# Mutations in a minibinder against a DinB-like protein

The target is a DinB-like domain-containing protein from Chloroflexota.

Target sequence: MIPALNLTIEPDLSGKTNWLSEKYNAIIQATNRATLQLSSEQLQQMVAWRPETLRDTIMHILSFPELAWRSHEHGSMSTDDMKACKDRLQHIVAPASIAEYGDQVRHDVTEFLSSGKDESFDRVVPAHYGGEVTVVELLNIILSHSTHHLKQVYWFMETELGVKPENPASPKDFEGIITPEKLI

Starting binder: MTKEEEKEISDFLEDFIDKYIKEYPDGIDPEDLFNSGMSAAEDEGFDPKTAKRYARTFPFIHFFDIEILVKR

Backbone model:
């Protein structure tokens, strides 16, 4: 058995972190493009998969990568960390402001992944669900989470808002990223 | 992996996790869920490394909401 890319087992982190950097760059940019197609009113609509707004889903896509990469220095990505992050970002509501935040996160996470800080990548931290993962494993799981939500955002845009995503993330962008088949 | 193989393990683990959540309404031990899912996928015939990747990824996506009970 030869895995094409195994993000969970090889100590050669450079290939893994380069792949993650490419994927985060693509997924966050695609999220920003979708966000910029939306009005503030559309962002405030409630979604079908959680008792939250579309804006809240998009902020999950963008803020959890920030929490994940910062966990190497913060020491965790806990429920309290997520609540504090939500409070800190609650003022970011306009499409352009959301995209500006996303672009900052994209820069920071890709810079971290390009940093070569292998000890930081291998640091074990507790995650909000009570399990422990390395920072690089966490970033891989969060990439899947962000990608799943982006697919939900695309679905909501088309089916509930009548907005066709322009230049959406491509099949190549999604390649190798594990997401559920069920959107909702 | 082929697209069909990805769909097969995804469908299998989504069904496994849905059943697992219903069996433990008082709380879930995350490591028990991960190990059980990995073992179930291996028993179904999936490659062990693939089973590990998917078993660690899918529970997190499904349990991301803060309303999921974690056994203490």
């Amino acid at each position: 058995m030869i895995p094409a890319l195994n993000l969970t087992i090889e100590p050669d982190l450079s290939g893994k972190t380069n792949w993650l950097s490419e994927k985060y760059n693509a997924i966050i940019q695609a999220t920003n493009r979708a966000t910029l197609q939306l009005s503030s009113e559309q962002l405030q609509q409630m979604v079908a998969w959680r008792p939250e707004t579309l804006r809240d889903t998009i902020m999950h896509i963008l803020s959890f990568p920030e929490l994940a990469w910062r966990s190497h220095e913060h020491g965790s990505m806990s429920t309290d960390d997520m609540k504090a992050c939500k409070d800190r970002l609650q003022h970011i509501v306009a499409p352009a402001s959301i995209a500006e935040y996303g672009d900052q996160v994209r820069h920071d996470v890709t810079e971290f992944l390009s940093s070569g800080k292998d000890e930081s990548f291998d640091r074990v931290v507790p995650a909000h669900y009570g399990g422990e993962v390395t920072v690089v494993e966490l970033l891989n799981i969060i990439l899947s989470h962000s990608t799943h939500h982006l697919k939900q955002v695309y679905w909501f845009m088309e089916t509930e808002l009548g907005v066709k995503p322009e230049n959406p993330a491509s099949p190549k962008d999604f390649e190798g990223i594990i997401t559920p088949e069920k959107l909702i | 992996m082929t697209k069909e193989e990805e769909k097969e393990i995804s469908d299998f683990l989504e069904d496994f996790i849905d059943k697992y959540i219903k069996e433990y309404p008082d709380g879930i031990d995350p490591e028990d869920l991960f190990n059980s899912g990995m073992s179930a996928a291996e028993d179904e015939g999936f490659d062990p490394k693939t089973a590990k990747r998917y078993a660690r990824t899918f529970p997190f996506i499904h349990f991301f909401d803060i309303e999921i009970l974690v056994k203490r």

All structures and binding effects here are computed predictions, not experimental findings.

## Tryptophan in place of Phe60

Phe60, in the binder's helix 3, lies against target His128, Tyr129, Ile141 and Ile142. Would skipping this variant mean missing a better binder?

Prediction: No, binding declines, and the starting design stays. The variant cannot be placed reliably on the target, so there are no contacts to explain why.

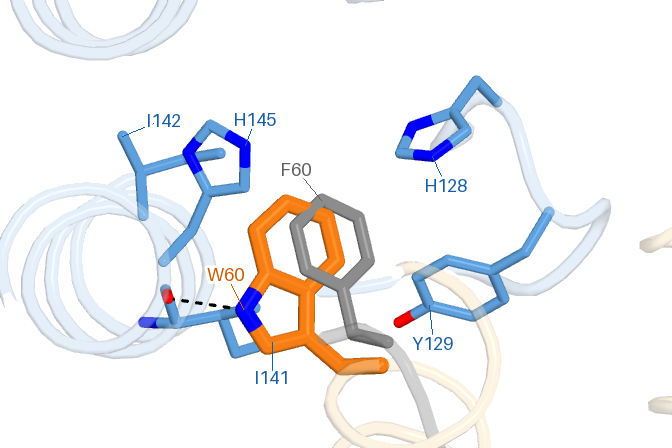
Tryptophan (orange) in place of binder Phe60 (gray), with target His128, Tyr129, Ile141 and Ile142 (blue). Here and below, any dashes link polar atoms that lie close in one sampled model; the discussion ignores those that don't recur across predictions.

## Lysine in place of Glu31, isoleucine in place of Thr57, lysine in place of Val70

Binder Glu31 (helix 2) grazes target Gly131 and Glu132, binder Thr57 (helix 3) meets target Ile178, and the binder's loop residue Val70 has no lasting contact. What binding outcome is expected?

Prediction: Likely comparable to the starting design, which stays. Ile57 adds target Ile141, while the lysines only brush the target. The binder shifts, and its Phe64 leaves target Phe64 and Met82, perhaps cancelling any gain.

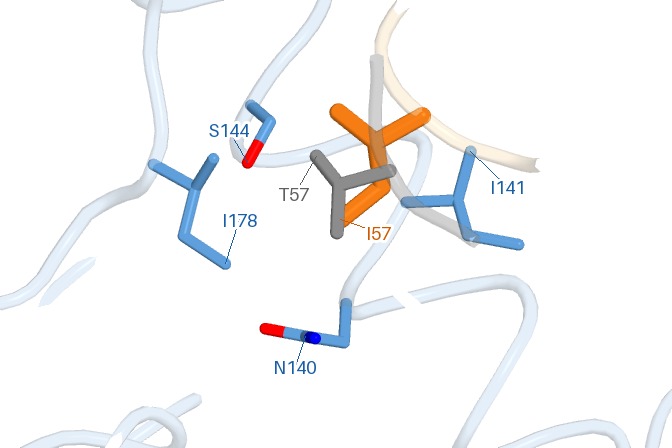
Isoleucine in place of binder Thr57, near target Ile141 and Ile178.

## Methionine in place of Arg53, isoleucine in place of Thr57, alanine in place of Ile68

In binder helix 3, Arg53 and Thr57 rest on target Ile178, while Ile68 makes no regular contact. Which binds more strongly, this variant or the starting design?

Prediction: The variant appears stronger and becomes the best design so far. Met53 keeps target Ile178, Ile57 adds target Ile141 and Ser144, and Ala68 stays clear. Binder Arg56 gains a hydrogen bond to the target's Gly130 backbone. Nonpolar side chains plausibly suit the two target isoleucines, though no single mutation can take the credit.

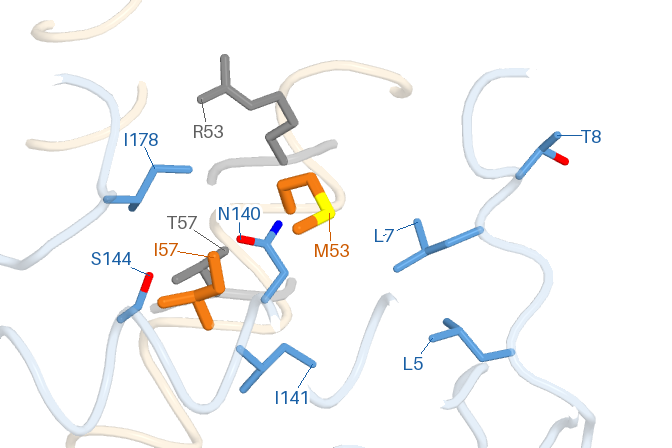
Methionine and isoleucine in place of binder Arg53 and Thr57, near target Ile141, Ser144 and Ile178.

## Glutamine in place of Glu14, histidine in place of Tyr54

Binder Glu14 (helix 1) skims target Pro180, Glu181 and Lys182, and binder Tyr54 (helix 3) leans on target Ile178. How do these mutations affect recognition?

Prediction: Recognition suffers, so neither is kept. Gln14 grazes only Pro180, and His54 still meets Ile178. The smaller, more polar ring may cover that isoleucine less well, but either mutation could be responsible.

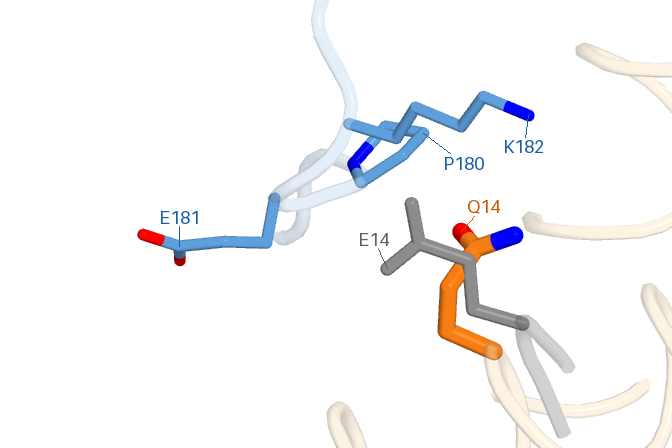
Glutamine in place of binder Glu14, near target Pro180, Glu181 and Lys182.

## Arginine in place of Met53, methionine in place of Phe64

In binder helix 3, Met53 touches target Ile178, and Phe64 touches target Arg50, His60, Phe64 and Met82. Do these mutations do anything to binding?

Prediction: Not really, and they are set aside. Arg53 still reaches target Ile178. Met64 keeps target Phe64 and a backbone hydrogen bond to Arg50, trading the other partners for His128, Ile142 and His145. Position 64 apparently can do without a ring.

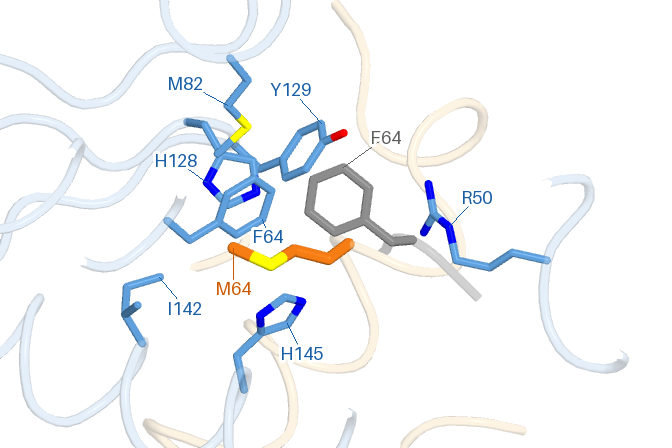
Methionine in place of binder Phe64, near target Arg50, Phe64, His128 and His145.

## Lysine in place of Pro30

Pro30, in binder helix 2, sits against target Tyr129. Is it true that lysine here would impair recognition?

Prediction: True, so proline stays. Lys30 keeps Tyr129 and hydrogen-bonds to the target's His128 backbone, but the binder shifts and its Phe64 parts from target Phe64. Proline's rigid ring may help seat the binder against the tyrosine.

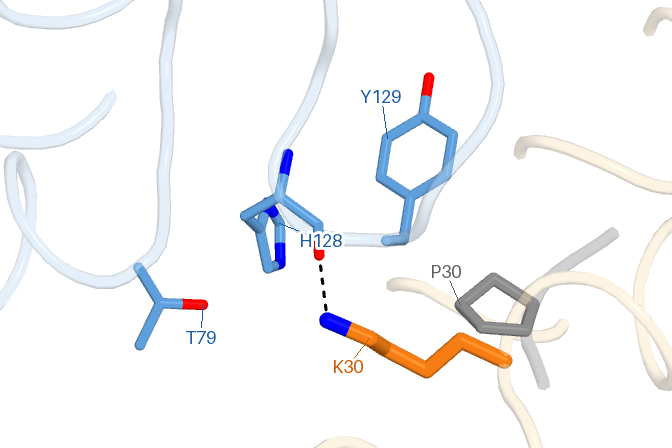
Lysine in place of binder Pro30, near target His128 and Tyr129.

## Methionine in place of Glu14

Binder Glu14 lightly touches the target's loop at Pro180, Glu181 and Lys182. Would dropping this variant mean missing a better binder?

Prediction: No, it binds about the same and is not kept. Met14 settles against Pro180, while binder Arg56 loses its hydrogen bond to target Gly130. The charge at position 14 seems dispensable.

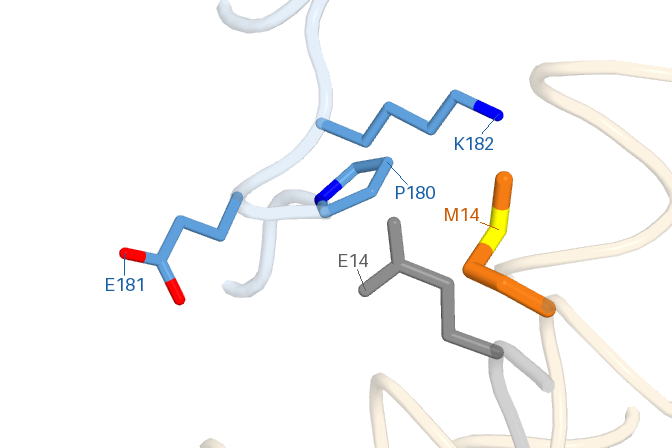
Methionine in place of binder Glu14, near target Pro180, Glu181 and Lys182.

## Aspartate in place of Phe64

Binder Phe64 lies among target Arg50, His60, Phe64 and Met82, its backbone hydrogen-bonded to Arg50. What is expected relative to the best design so far?

Prediction: Likely improved, and this variant takes over. Asp64 forms a salt bridge with target Arg50, which probably outweighs both the lost ring contacts and the nearby negative charge of target Glu52. Binder Lys49 also pairs with target Glu10, while binder Lys7 loses its bridge to target Glu181.

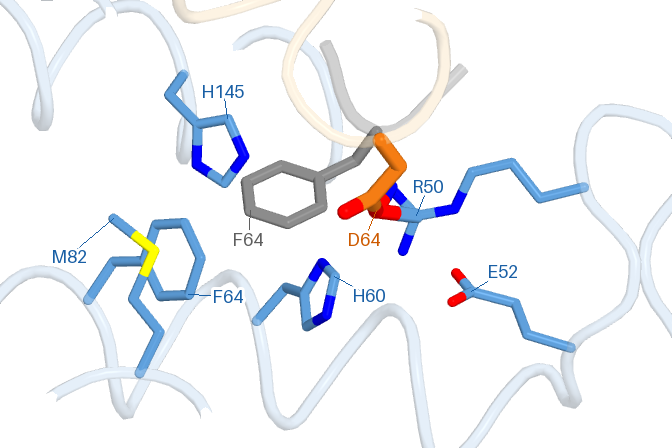
Aspartate in place of binder Phe64, near target Arg50 and Glu52.

## Isoleucine in place of Lys7, leucine in place of Pro30

Binder Lys7 (helix 1) touches target Glu181, and binder Pro30 touches target Tyr129. How does this variant rank against the best design so far?

Prediction: The best design so far binds much more strongly and stays. Ile7 loses Glu181, and although Leu30 keeps Tyr129, the binder moves and its Phe60 leaves target Phe64. Lysine at position 30 also moved it, suggesting that proline matters, though losing Lys7 may contribute.

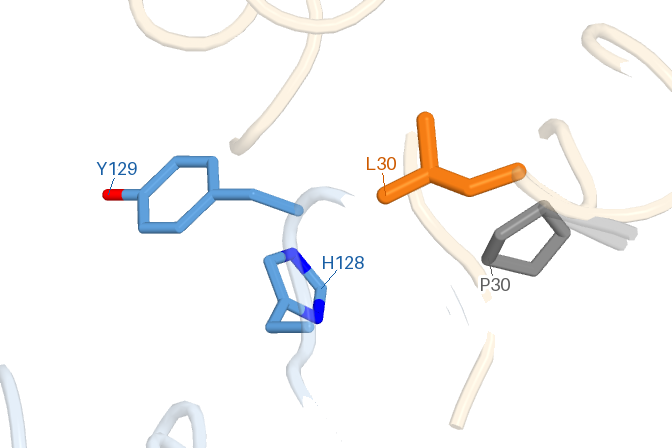
Leucine in place of binder Pro30, near target His128 and Tyr129.

## Isoleucine in place of Phe63

Phe63, in binder helix 3, contacts target Met82, His128 and Tyr129, with a backbone hydrogen bond to Tyr129. What happens to recognition?

Prediction: It suffers, so phenylalanine stays. Ile63 retains only Tyr129, without the hydrogen bond. A shorter, branched side chain probably cannot span this patch as the flat ring does.

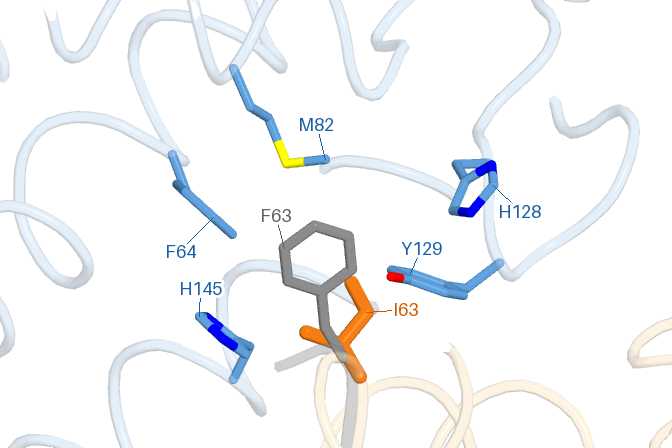
Isoleucine in place of binder Phe63, near target Met82, His128 and Tyr129.

## Lysine in place of Arg56, isoleucine in place of Phe63, glutamate in place of Asp65

In binder helix 3, Arg56 hydrogen-bonds to the target's Gly130 backbone and lies along target Val133 and Ile141. Binder Phe63 meets target Met82, His128 and Tyr129, while binder Asp65 has no stable partner. Does binding change at all?

Prediction: Yes, it weakens, and the variant is discarded. The binder repositions: Lys56 turns to a salt bridge with target Glu137, Ile63 holds only target His128, and Glu65 brushes target Arg50. Isoleucine was unfavorable alone, so the others' share is unclear.

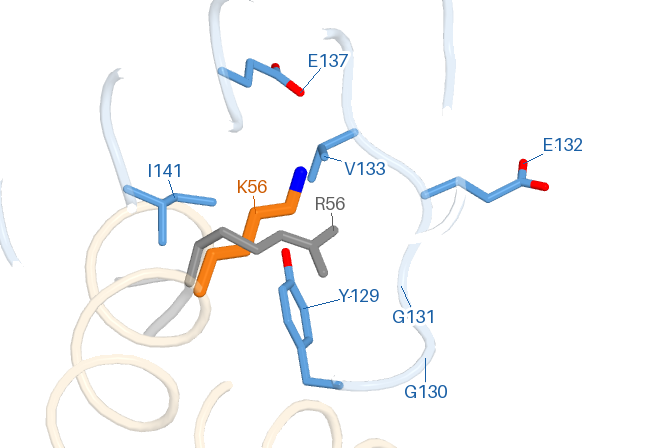
Lysine in place of binder Arg56, near target Gly130, Val133, Glu137 and Ile141.

## Alanine in place of Leu13, tryptophan in place of Phe60

Binder Leu13 (helix 1) has no lasting target contact. Binder Phe60 now nestles among target Phe64, Met82, Tyr129, Ile141, Ile142 and His145. True or false: these mutations would impair recognition?

Prediction: False, recognition improves greatly, making this the best design so far. Trp60 gives up His145 but adds target Met77 and His128, and Ala13 stays off the target. The larger ring may fill this mostly nonpolar pocket better. Since tryptophan alone hurt the starting design, any benefit seems to depend on Ala13, the mutations kept earlier, or both.

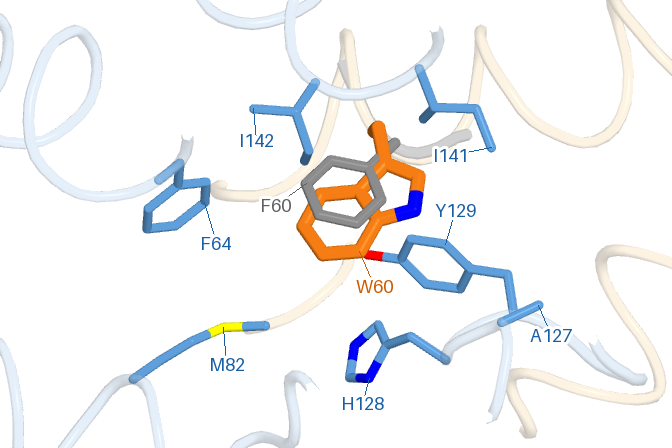
Tryptophan in place of binder Phe60, near target Phe64, Met82, His128, Tyr129 and Ile142.

## Leucine in place of Met53, lysine in place of Arg56

Binder Met53 rests on target Ile178. Binder Arg56 now hydrogen-bonds to the backbone of target Tyr129, Gly130 and Glu132, and touches target Val133 and Ile141. Would leaving this variant out mean missing a better binder?

Prediction: No, binding falls sharply, so it is dropped. Leu53 keeps Ile178, but Lys56 loses the hydrogen bonds and only skims the target. Lysine probably cannot reproduce the bonding of arginine's broad guanidinium group, although leucine may share the blame.

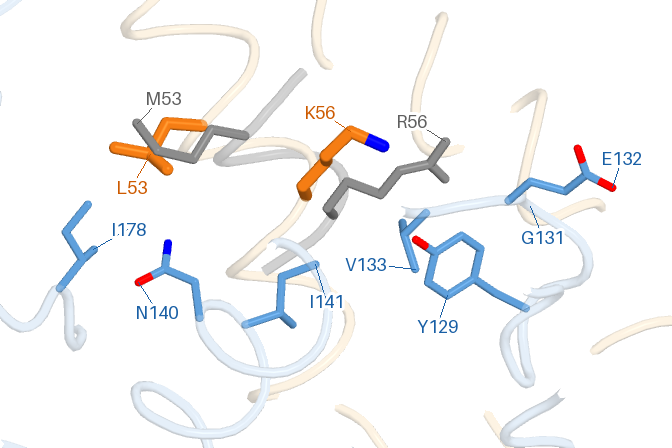
Leucine and lysine in place of binder Met53 and Arg56, near target Tyr129, Glu132 and Ile178.

## Lysine in place of Arg56, leucine in place of Phe58, isoleucine in place of Phe63

In binder helix 3, Arg56 grips the target backbone around Gly130, Phe58 covers target Pro180, and Phe63 meets target His60, Phe64, Met82 and Tyr129. What outcome is expected?

Prediction: Likely severely impaired, and nothing is kept. No dependable bound arrangement emerges, so contacts cannot explain the result. Removing the arginine and both rings may take away too much support at once.

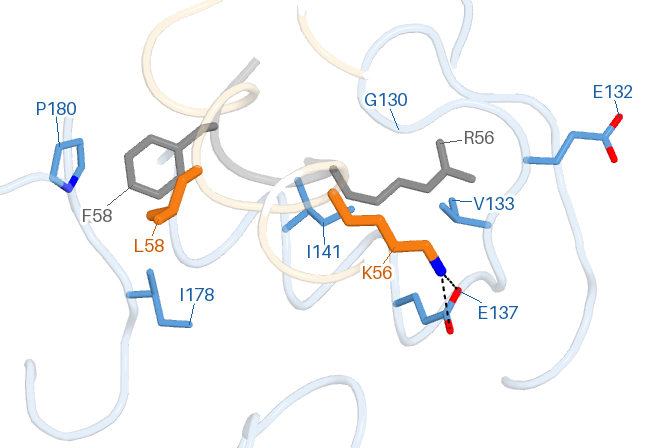
Lysine and leucine in place of binder Arg56 and Phe58, near target Gly130, Glu132 and Pro180.

## Arginine in place of Lys52

Lys52, in binder helix 3, makes no consistent target contact. Which binds more strongly, the variant or the best design so far?

Prediction: The best design so far, which stays. Arg52 gains a salt bridge with target Glu137, but binder Arg56, Ile61 and Asp65 lose their links to target Glu132, Ser144 and Arg50, respectively. The new pairing seems to cost more than it brings.

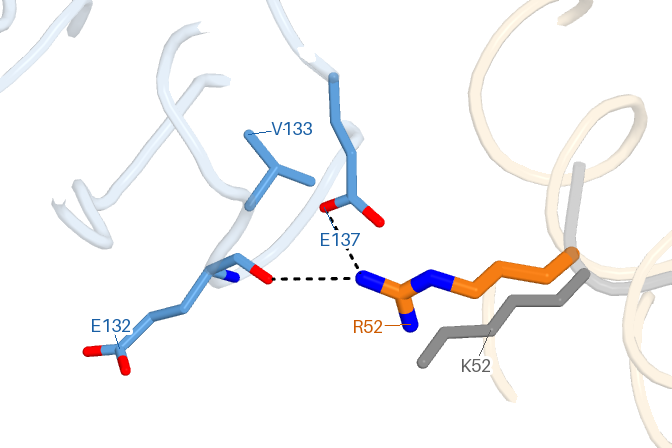
Arginine in place of binder Lys52, near target Glu132 and Glu137.

## Isoleucine in place of Phe63, glutamate in place of Asp65

Binder Phe63 touches target His60, Phe64, Met82 and Tyr129, and binder Asp65 now forms a salt bridge with target Arg50. How does recognition respond?

Prediction: It suffers badly, so neither mutation is kept. Ile63 loses His60, and Glu65 loses the bridge. The longer acid may place its charge poorly, adding to the cost of removing the ring.

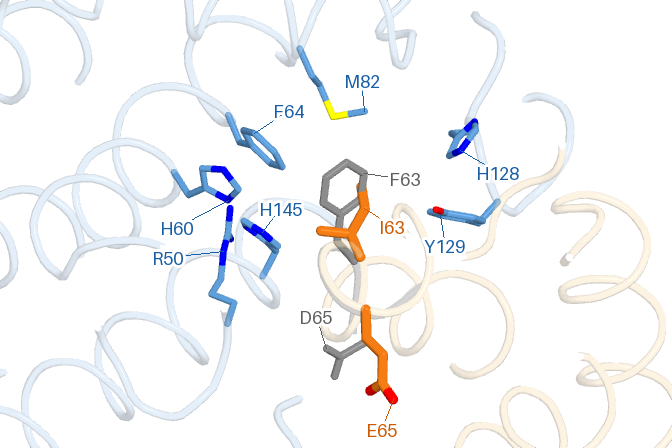
Isoleucine and glutamate in place of binder Phe63 and Asp65, near target Arg50, His60 and Tyr129.

## Arginine in place of Lys52, isoleucine in place of Phe63

Binder Lys52 has no regular partner, while binder Phe63 spans target His60, Phe64, Met82 and Tyr129. Do these mutations alter binding?

Prediction: Yes, they weaken it greatly and are discarded. Arg52 again pairs with target Glu137, Ile63 keeps only Tyr129, and binder Trp60 loses target Met82. Each mutation was unfavorable alone, and their costs may add up.

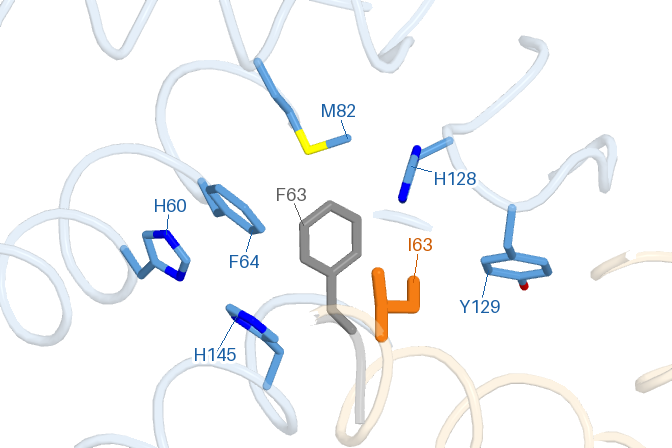
Isoleucine in place of binder Phe63, near target His60, Phe64, Met82 and Tyr129.

## The resulting design

The best design overall carries Ala13, Met53, Ile57, Trp60, Asp64 and Ala68. It is predicted to bind far better than the starting design, with a confidently modelled interface.

Final binder: MTKEEEKEISDFAEDFIDKYIKEYPDGIDPEDLFNSGMSAAEDEGFDPKTAKMYARIFPWIHFDDIEALVKR

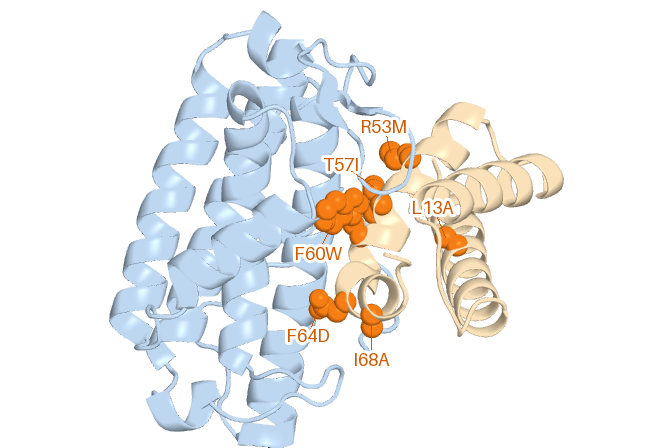
The final complex, with the target pale blue, the binder pale orange and side chains that differ from the start as orange spheres.

## What does this target want from a binder?

The predictions favor an interface carried by binder helix 3, with aromatic rings at positions 60 and 63 against target Phe64, Met82 and Tyr129. Tryptophan at 60 is favored only in the later design, alongside Ala13. Binder Met53, Tyr54, Ile57, Phe58 and Ile61 supply a largely nonpolar surface for target Ile141, Ile178 and Pro180.

Around that core, the predictions favor binder Arg56 bonding to the target backbone near Gly130, binder Pro30 against target Tyr129, and aspartates at 64 and 65 beside target Arg50, with Asp65 holding the salt bridge in the final design. Binder position 14 is more forgiving, accepting glutamate or methionine.

They disfavor isoleucine at 63, arginine at 52 and replacing Pro30. Every variant with lysine at 56 also fares worse, though always with other mutations. A new salt bridge to target Glu137 never makes up for the modelled contacts lost with it.